# Mutating a minibinder against a CheX-like protein

The target is a chemotaxis phosphatase CheX-like domain-containing protein from Desulfobacter.

Target sequence: MKKVLMTAITNSISEVMETMFFMPVETGPETILNESGIDLNTALACRLNFTGDICGNIDLISPAPLVAELASNFLGESKDELTWEKRFGTLSEMLNMVSGNALKNVKCTLPFKIGIPGMITGTDLDGCATCTLVETMDSKMAILLSTSMSQ

Starting binder: SARMIRRQLKILKKAVNALREALKDGKPTPKERKVLKKRLKQLRKDLKKLRKKVGEEEEGDDEALTEEEKEEVKKAIDMVNGAIDRIAEIAGL

This is the structural model for those sequences.
Amino acid sequence: MKKVLMTAITNSISEVMETMFFMPVETGPETILNESGIDLNTALACRLNFTGDICGNIDLISPAPLVAELASNFLGESKDELTWEKRFGTLSEMLNMVSGNALKNVKCTLPFKIGIPGMITGTDLDGCATCTLVETMDSKMAILLSTSMSQ
Amino acid sequence: SARMIRRQLKILKKAVNALREALKDGKPTPKERKVLKKRLKQLRKDLKKLRKKVGEEEEGDDEALTEEEKEEVKKAIDMVNGAIDRIAEIAGL
């Protein structure tokens, strides 16, 4: 089940990045978060909780410059016009779209319910956890999937 | 990689074509012109960045563009920039 969810999430982020953010990505490989090359001290991160046949969290971690580029593409605004709220709001909305799109494509008995994405920091992240890289031409993000079998 | 460069070009071409189609439906309002101006500026920046990436492609990489492919992509970038120029002209920008 976790592998099926991760495949749905990686397919979803590729689709969302291309259609909504105008940016191609390649997903994989898996790595340890501390070994990802993403500076966790300066990165922006958000977490979405979901419940259903399987429960868990989807975390999206991105270098701040990449979030700014994503926000500029999404909103049609220059980086100089971006507030913190617009930058984090973009990361949050991206996670919402990715999660909703991914989970609708997973066969389930109990329909998934997704929460509202929230900001997380380095203290919320397990640097030893396995993540999946999402690579752009110039940068990369990481996705973490934490799961449990029941709510 | 050559695959990522071609995907980026395709995405930018689609975005420019969508803007062209939007102008067929009527004149932009002053607010829409401001949004369009920002969007076109961002697309030009993305194309400039892509052209630079094509020029930095190293020979001998397994996924590298050939010299012929580099010229093909550069021509396509020029055509997309020309489309942006026409959109701006039609919109009065």

Every structure and change in binding described here is computed, not measured.

## 1. Isoleucine in place of Leu43

Swapped into the starting binder's second helix, isoleucine in place of Leu43 leaves predicted binding about the same. The starting design has no reliable placement on the target, and the new side chain, an isomer of leucine, finds no lasting partner there. The starting design remains the running best.

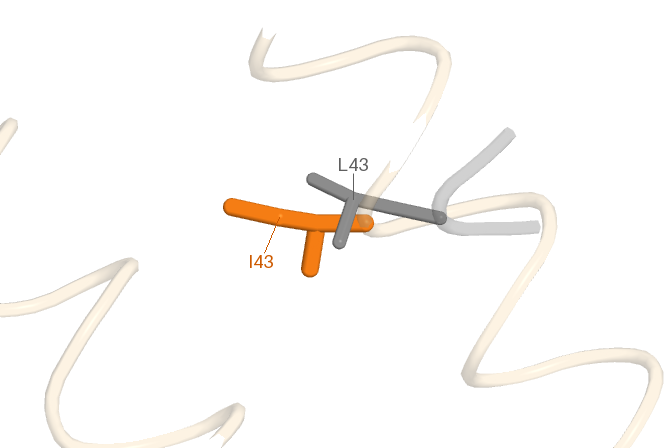
Isoleucine in place of binder Leu43, with the old side chain gray and the new one orange; no target residue, which would be blue, is near enough to draw. The close-ups each come from a single predicted structure, whose polar contacts are dashed; a bond that most other predictions lack is treated as absent in the text.

## 2. Tryptophan in place of Met4

With tryptophan in place of Met4, in the binder's first helix, predicted binding deteriorates versus the running best. The binder's position is uncertain with either side chain, so contacts cannot explain the loss. Met4 stays.

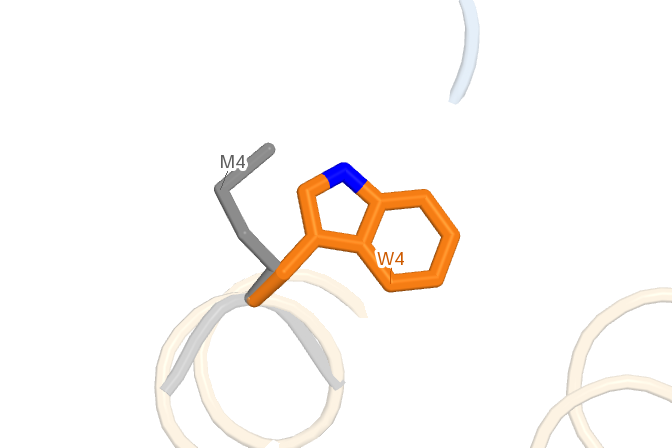
Tryptophan in place of binder Met4, with the old binder overlaid on the new pose and no target residue near enough to draw.

## 3. Mutations at Arg7, Gln8 and Lys53

Glutamine in place of Arg7, methionine in place of Gln8 and threonine in place of Lys53 together decrease the binder's predicted affinity. The variant sheds positive charge from both the first and second helices, but its docking remains uncertain and no single mutation can be blamed. None is kept.

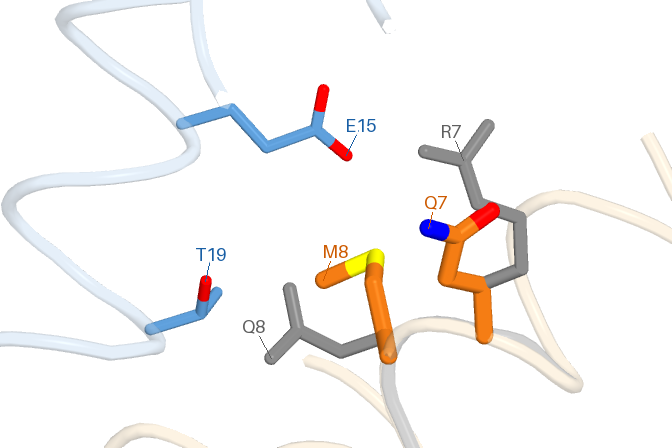
Glutamine in place of binder Arg7 and methionine in place of Gln8, near target Glu15 and Thr19, with the old binder overlaid on the new pose.

## 4. Aspartate in place of Ile5

Modelling aspartate in place of Ile5 suggests poorer binding. A hydrophobic side chain in the binder's first helix becomes a short, charged one, but there is no dependable interface in which to trace the effect. Ile5 stays.

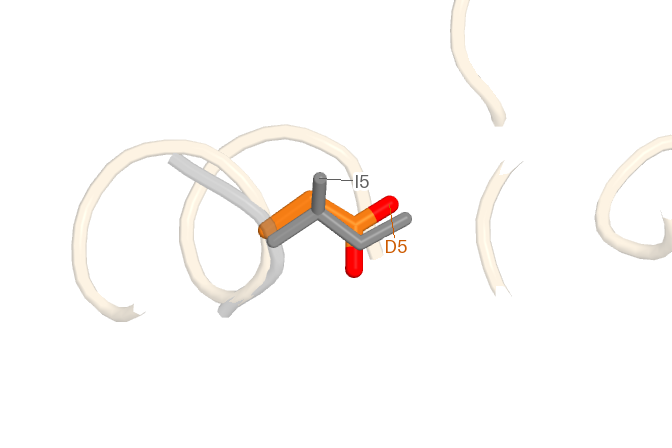
Aspartate in place of binder Ile5, with the old binder overlaid on the new pose and no target residue near enough to draw.

## 5. Glutamate in place of Lys38

Introduced into the running best, glutamate in place of Lys38 does not appreciably alter predicted binding. This charge reversal in the second helix leaves the binder unsettled, so it says little about which charge the target prefers. Lys38 stays.

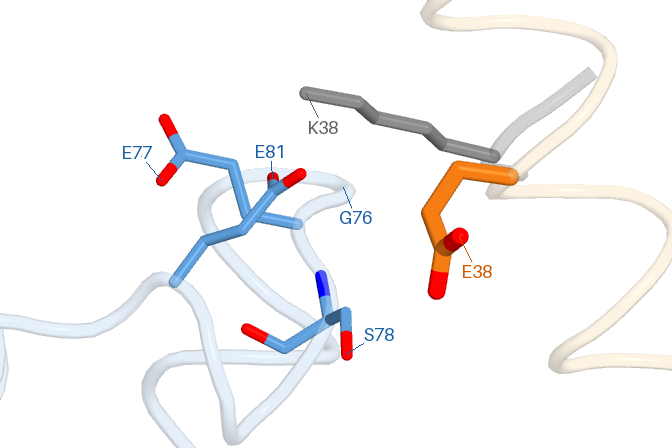
Glutamate in place of binder Lys38, with target Gly76, Glu77, Ser78 and Glu81.

## 6. Tyrosine in place of Arg39

With tyrosine in place of Arg39, predicted binding falls below that of the running best. An aromatic ring replaces a flexible, positive side chain in the binder's second helix, and neither version docks convincingly enough to show why that matters. Arg39 stays.

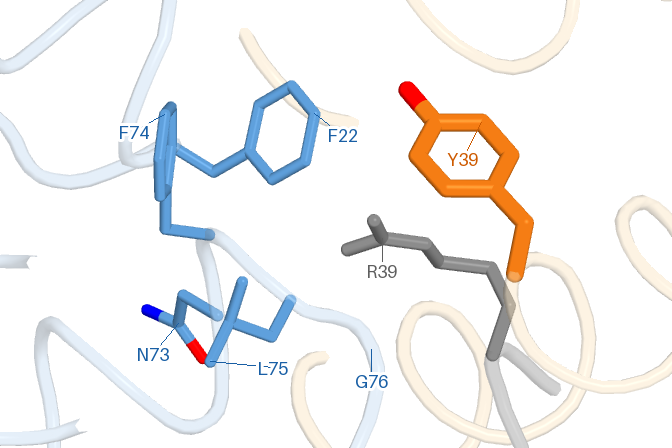
Tyrosine in place of binder Arg39, with target Phe22, Asn73, Phe74, Leu75 and Gly76.

## 7. Mutations at Ile5, Arg39 and Lys49

Phenylalanine in place of Ile5, phenylalanine in place of Arg39 and tyrosine in place of Lys49 jointly lower the binder's expected affinity. Aromatic rings can bury a lot of surface, but these, spread over the first two helices, produce no defined interface. Their separate effects are unknown, and all are dropped.

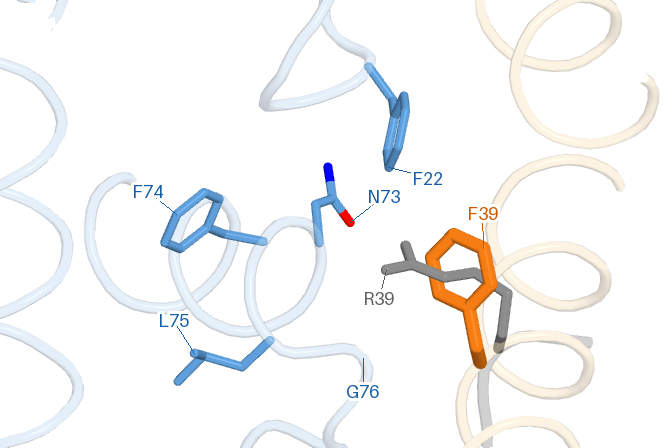
Phenylalanine in place of binder Arg39, with target Phe22, Asn73, Phe74, Leu75 and Gly76.

## 8. Leucine in place of Asp46

Modelling leucine in place of Asp46 suggests better binding. The binder now adopts a defined position, with Leu46, in its second helix, resting against target Phe22 and Asn73.

Burying aspartate beside a phenylalanine ring would strip water from a charge with little compensation. Leucine is nonpolar and favors helices, so it plausibly gives the binder a hydrophobic foothold. This variant becomes the running best.

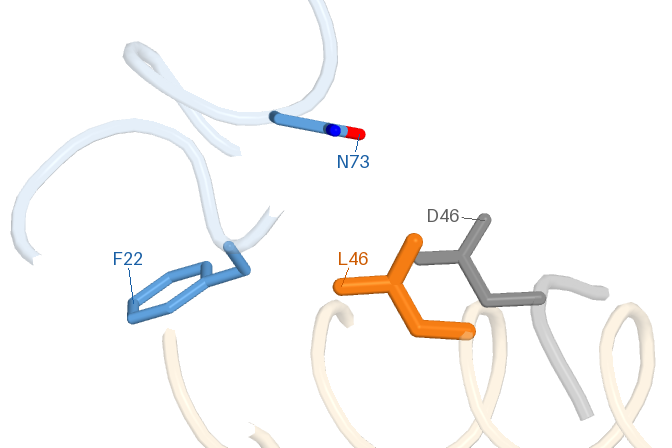
Leucine in place of binder Asp46, with target Phe22 and Asn73.

## 9. Mutations at Ile5, Ala15 and Lys45

Swapped into the running best, threonine in place of Ile5, glutamine in place of Ala15 and leucine in place of Lys45 severely impair predicted binding. Beforehand, binder Ile5 grazes target Met137, Ala15 sits against target Phe22, and Lys45 hydrogen-bonds to target Ser72. Afterwards, the defined binding position is gone.

Glutamine may crowd Phe22 where alanine fits, and leucine cannot form lysine's side-chain hydrogen bond. Neither explanation is tested alone, and the mutations are discarded.

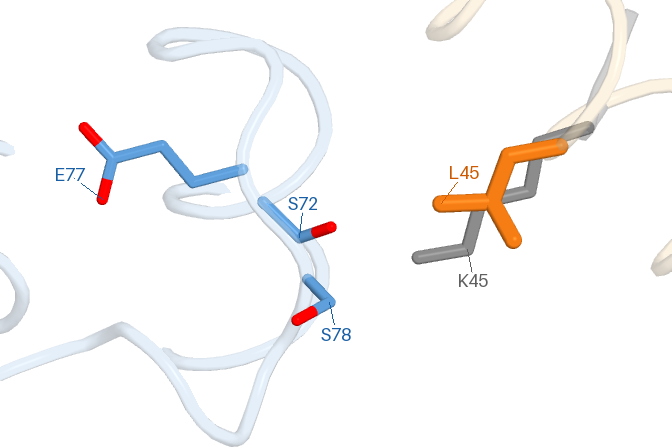
Leucine in place of binder Lys45, with target Ser72, Glu77 and Ser78.

## 10. Mutations at Met4, Ile5 and Leu43

With tryptophan in place of Met4, aspartate in place of Ile5 and isoleucine in place of Leu43, predicted binding improves over the running best. Binder Trp4 covers the same target patch as methionine did: Pro24, Val25, Glu26, Thr136 and Met137. Its broad ring may fill that surface better. Asp5 gives up isoleucine's faint contact with Met137, while Ile43 reaches target Phe22, where leucine had no stable contact.

Elsewhere, binder Lys38 gains a salt bridge to target Glu77 and binder Arg39 a hydrogen bond to the backbone of target Phe74. Binder Lys53 loses its salt bridge to target Asp138.

Individually, these mutations were neutral or harmful before Leu46 was present. They may need an established interface, or one another, so none earns the credit alone. All are carried forward in the new running best.

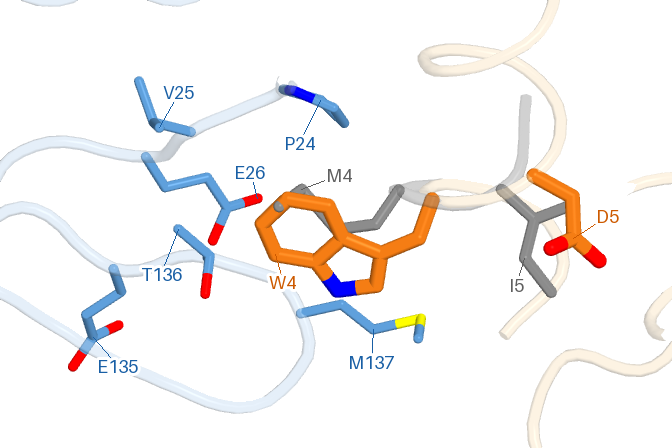
Tryptophan in place of binder Met4 and aspartate in place of Ile5, with target Pro24, Val25, Glu26, Glu135, Thr136 and Met137.

## 11. Lysine in place of Arg39

Within the binder, lysine in place of Arg39 leaves predicted affinity essentially unchanged. Arginine hydrogen-bonds to the backbone of target Met20 and Phe74 and leans on target Phe22. Lysine keeps the charge but holds none of these contacts. They apparently add little overall, a reminder that a modelled hydrogen bond need not be an important one. Arg39 stays.

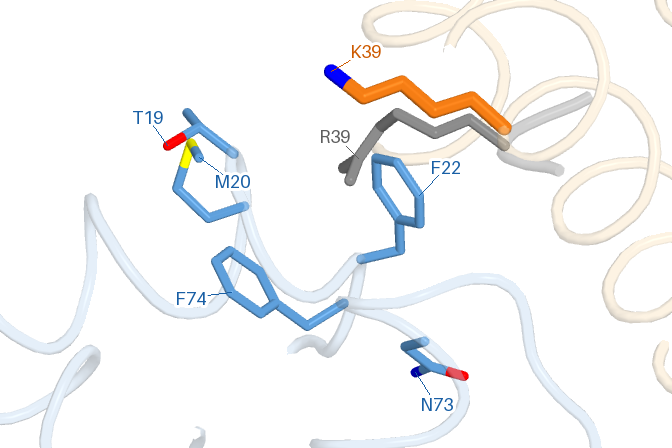
Lysine in place of binder Arg39, with target Thr19, Met20, Phe22, Asn73 and Phe74.

## 12. Arginine in place of Gln8

Modelling arginine in place of Gln8 suggests weaker binding. From the binder's first helix, glutamine hydrogen-bonds to the backbone of target Phe22, whereas arginine only brushes target Met23 and Pro24. The second helix is affected too: binder Lys38 loses its salt bridge to target Glu77, and binder Arg39 loses contact with Phe22 and the Phe74 backbone.

The longer, charged side chain probably fits this loop poorly and shifts the binder. Gln8 stays.

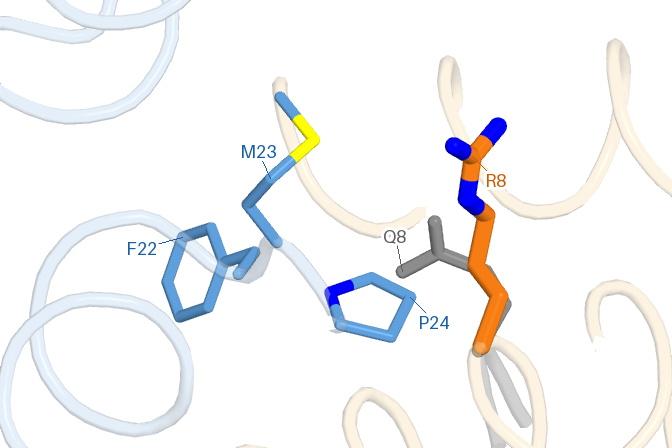
Arginine in place of binder Gln8, with target Phe22, Met23 and Pro24.

## 13. Tyrosine in place of Arg7

Placed in the running best, tyrosine in place of Arg7 makes little difference to predicted binding. Arginine, in the binder's first helix, lies against target Pro24 and forms a salt bridge with target Glu26. Tyrosine keeps the Pro24 contact, rests against target Glu18, and hydrogen-bonds to Glu18 and the backbone of target Val25.

The new contacts seem to offset the loss of the salt bridge and of binder Arg39's bond to the target Phe74 backbone. Arg7 stays.

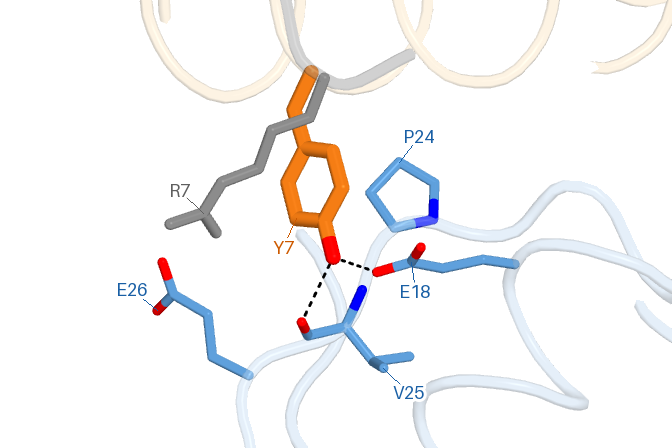
Tyrosine in place of binder Arg7, with target Glu18, Pro24, Val25 and Glu26.

## 14. Tyrosine in place of Arg39

With tyrosine in place of Arg39, predicted binding holds steady versus the running best. Tyrosine preserves the hydrogen bond to the target Phe74 backbone but gives up arginine's contacts with target Met20 and Phe22. The same mutation hurt the starting design, so the position's apparent tolerance probably depends on the rest of the interface. Arg39 stays.

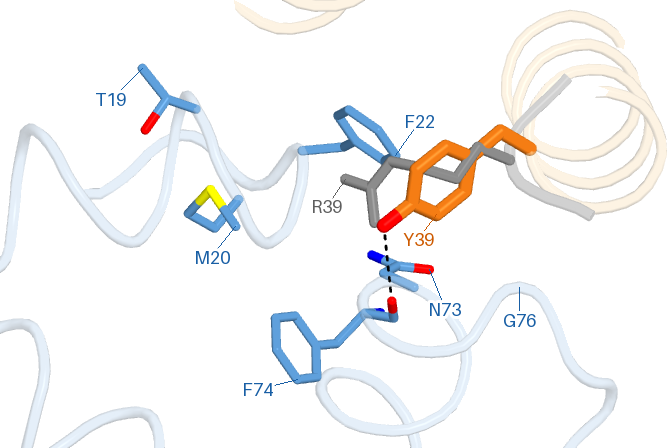
Tyrosine in place of binder Arg39, with target Thr19, Met20, Phe22, Asn73, Phe74 and Gly76.

## 15. Arginine in place of Gln42

Within the binder's second helix, arginine in place of Gln42 increases predicted affinity. Glutamine lies against target Asn73 and hydrogen-bonds to it. Arginine keeps both interactions, extends over target Ser72 and forms a salt bridge with target Glu69. Its length and charge likely suit this target helix because they reach an acidic partner without sacrificing the existing contacts. This variant becomes the running best.

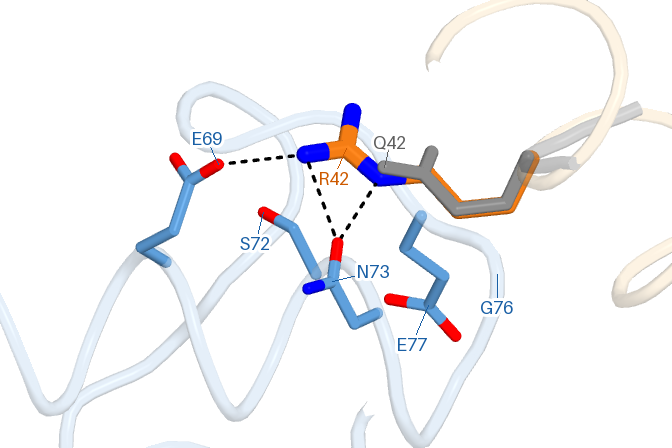
Arginine in place of binder Gln42, with target Glu69, Ser72, Asn73, Gly76 and Glu77.

## The best design overall

The best design carries Trp4, Asp5, Arg42, Ile43 and Leu46. It is predicted to bind far better than the starting design, through a confidently modelled interface.

Final binder: SARWDRRQLKILKKAVNALREALKDGKPTPKERKVLKKRLKRIRKLLKKLRKKVGEEEEGDDEALTEEEKEEVKKAIDMVNGAIDRIAEIAGL

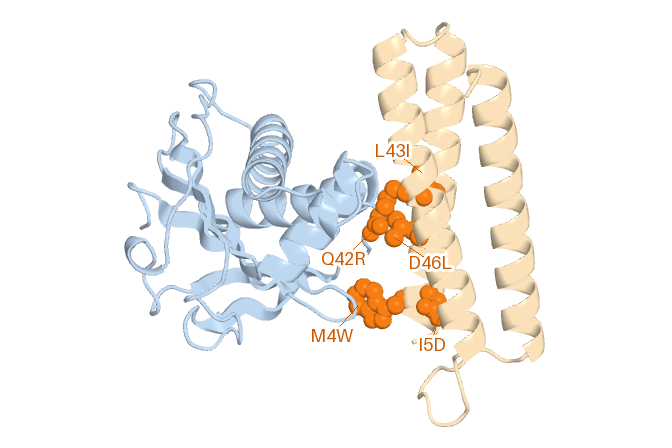
The final complex, with the target pale blue, the binder pale orange and the side chains that differ from the start as orange spheres.

## What this target wants from a binder

The predictions favor a hydrophobic pocket around target Phe22, built from binder Ile11, Leu12 and Ala15 in the first helix and Ile43 and Leu46 in the second. Leucine at 46 has the clearest individual support. Alongside, glutamine at 8 suits the Phe22 backbone, and a large hydrophobic residue at 4 covers the target's Pro24 to Glu26 stretch, Thr136 and Met137.

Around this core, the models favor long, positive side chains facing the target's glutamates: binder Arg42 with Glu69, Lys38 with Glu77, Arg3 with Glu26, and Arg7 with Glu18 and Glu26. Of these, only Arg42 shows a gain of its own. Once the interface is established, position 7 also accepts tyrosine, and position 39 accepts lysine or tyrosine.

The predictions argue against aspartate at 46, arginine at 8, and the combination of threonine at 5, glutamine at 15 and leucine at 45. They favor securing the contact with Phe22 first, since mutations that fail in an unsettled binder may succeed together once it is anchored.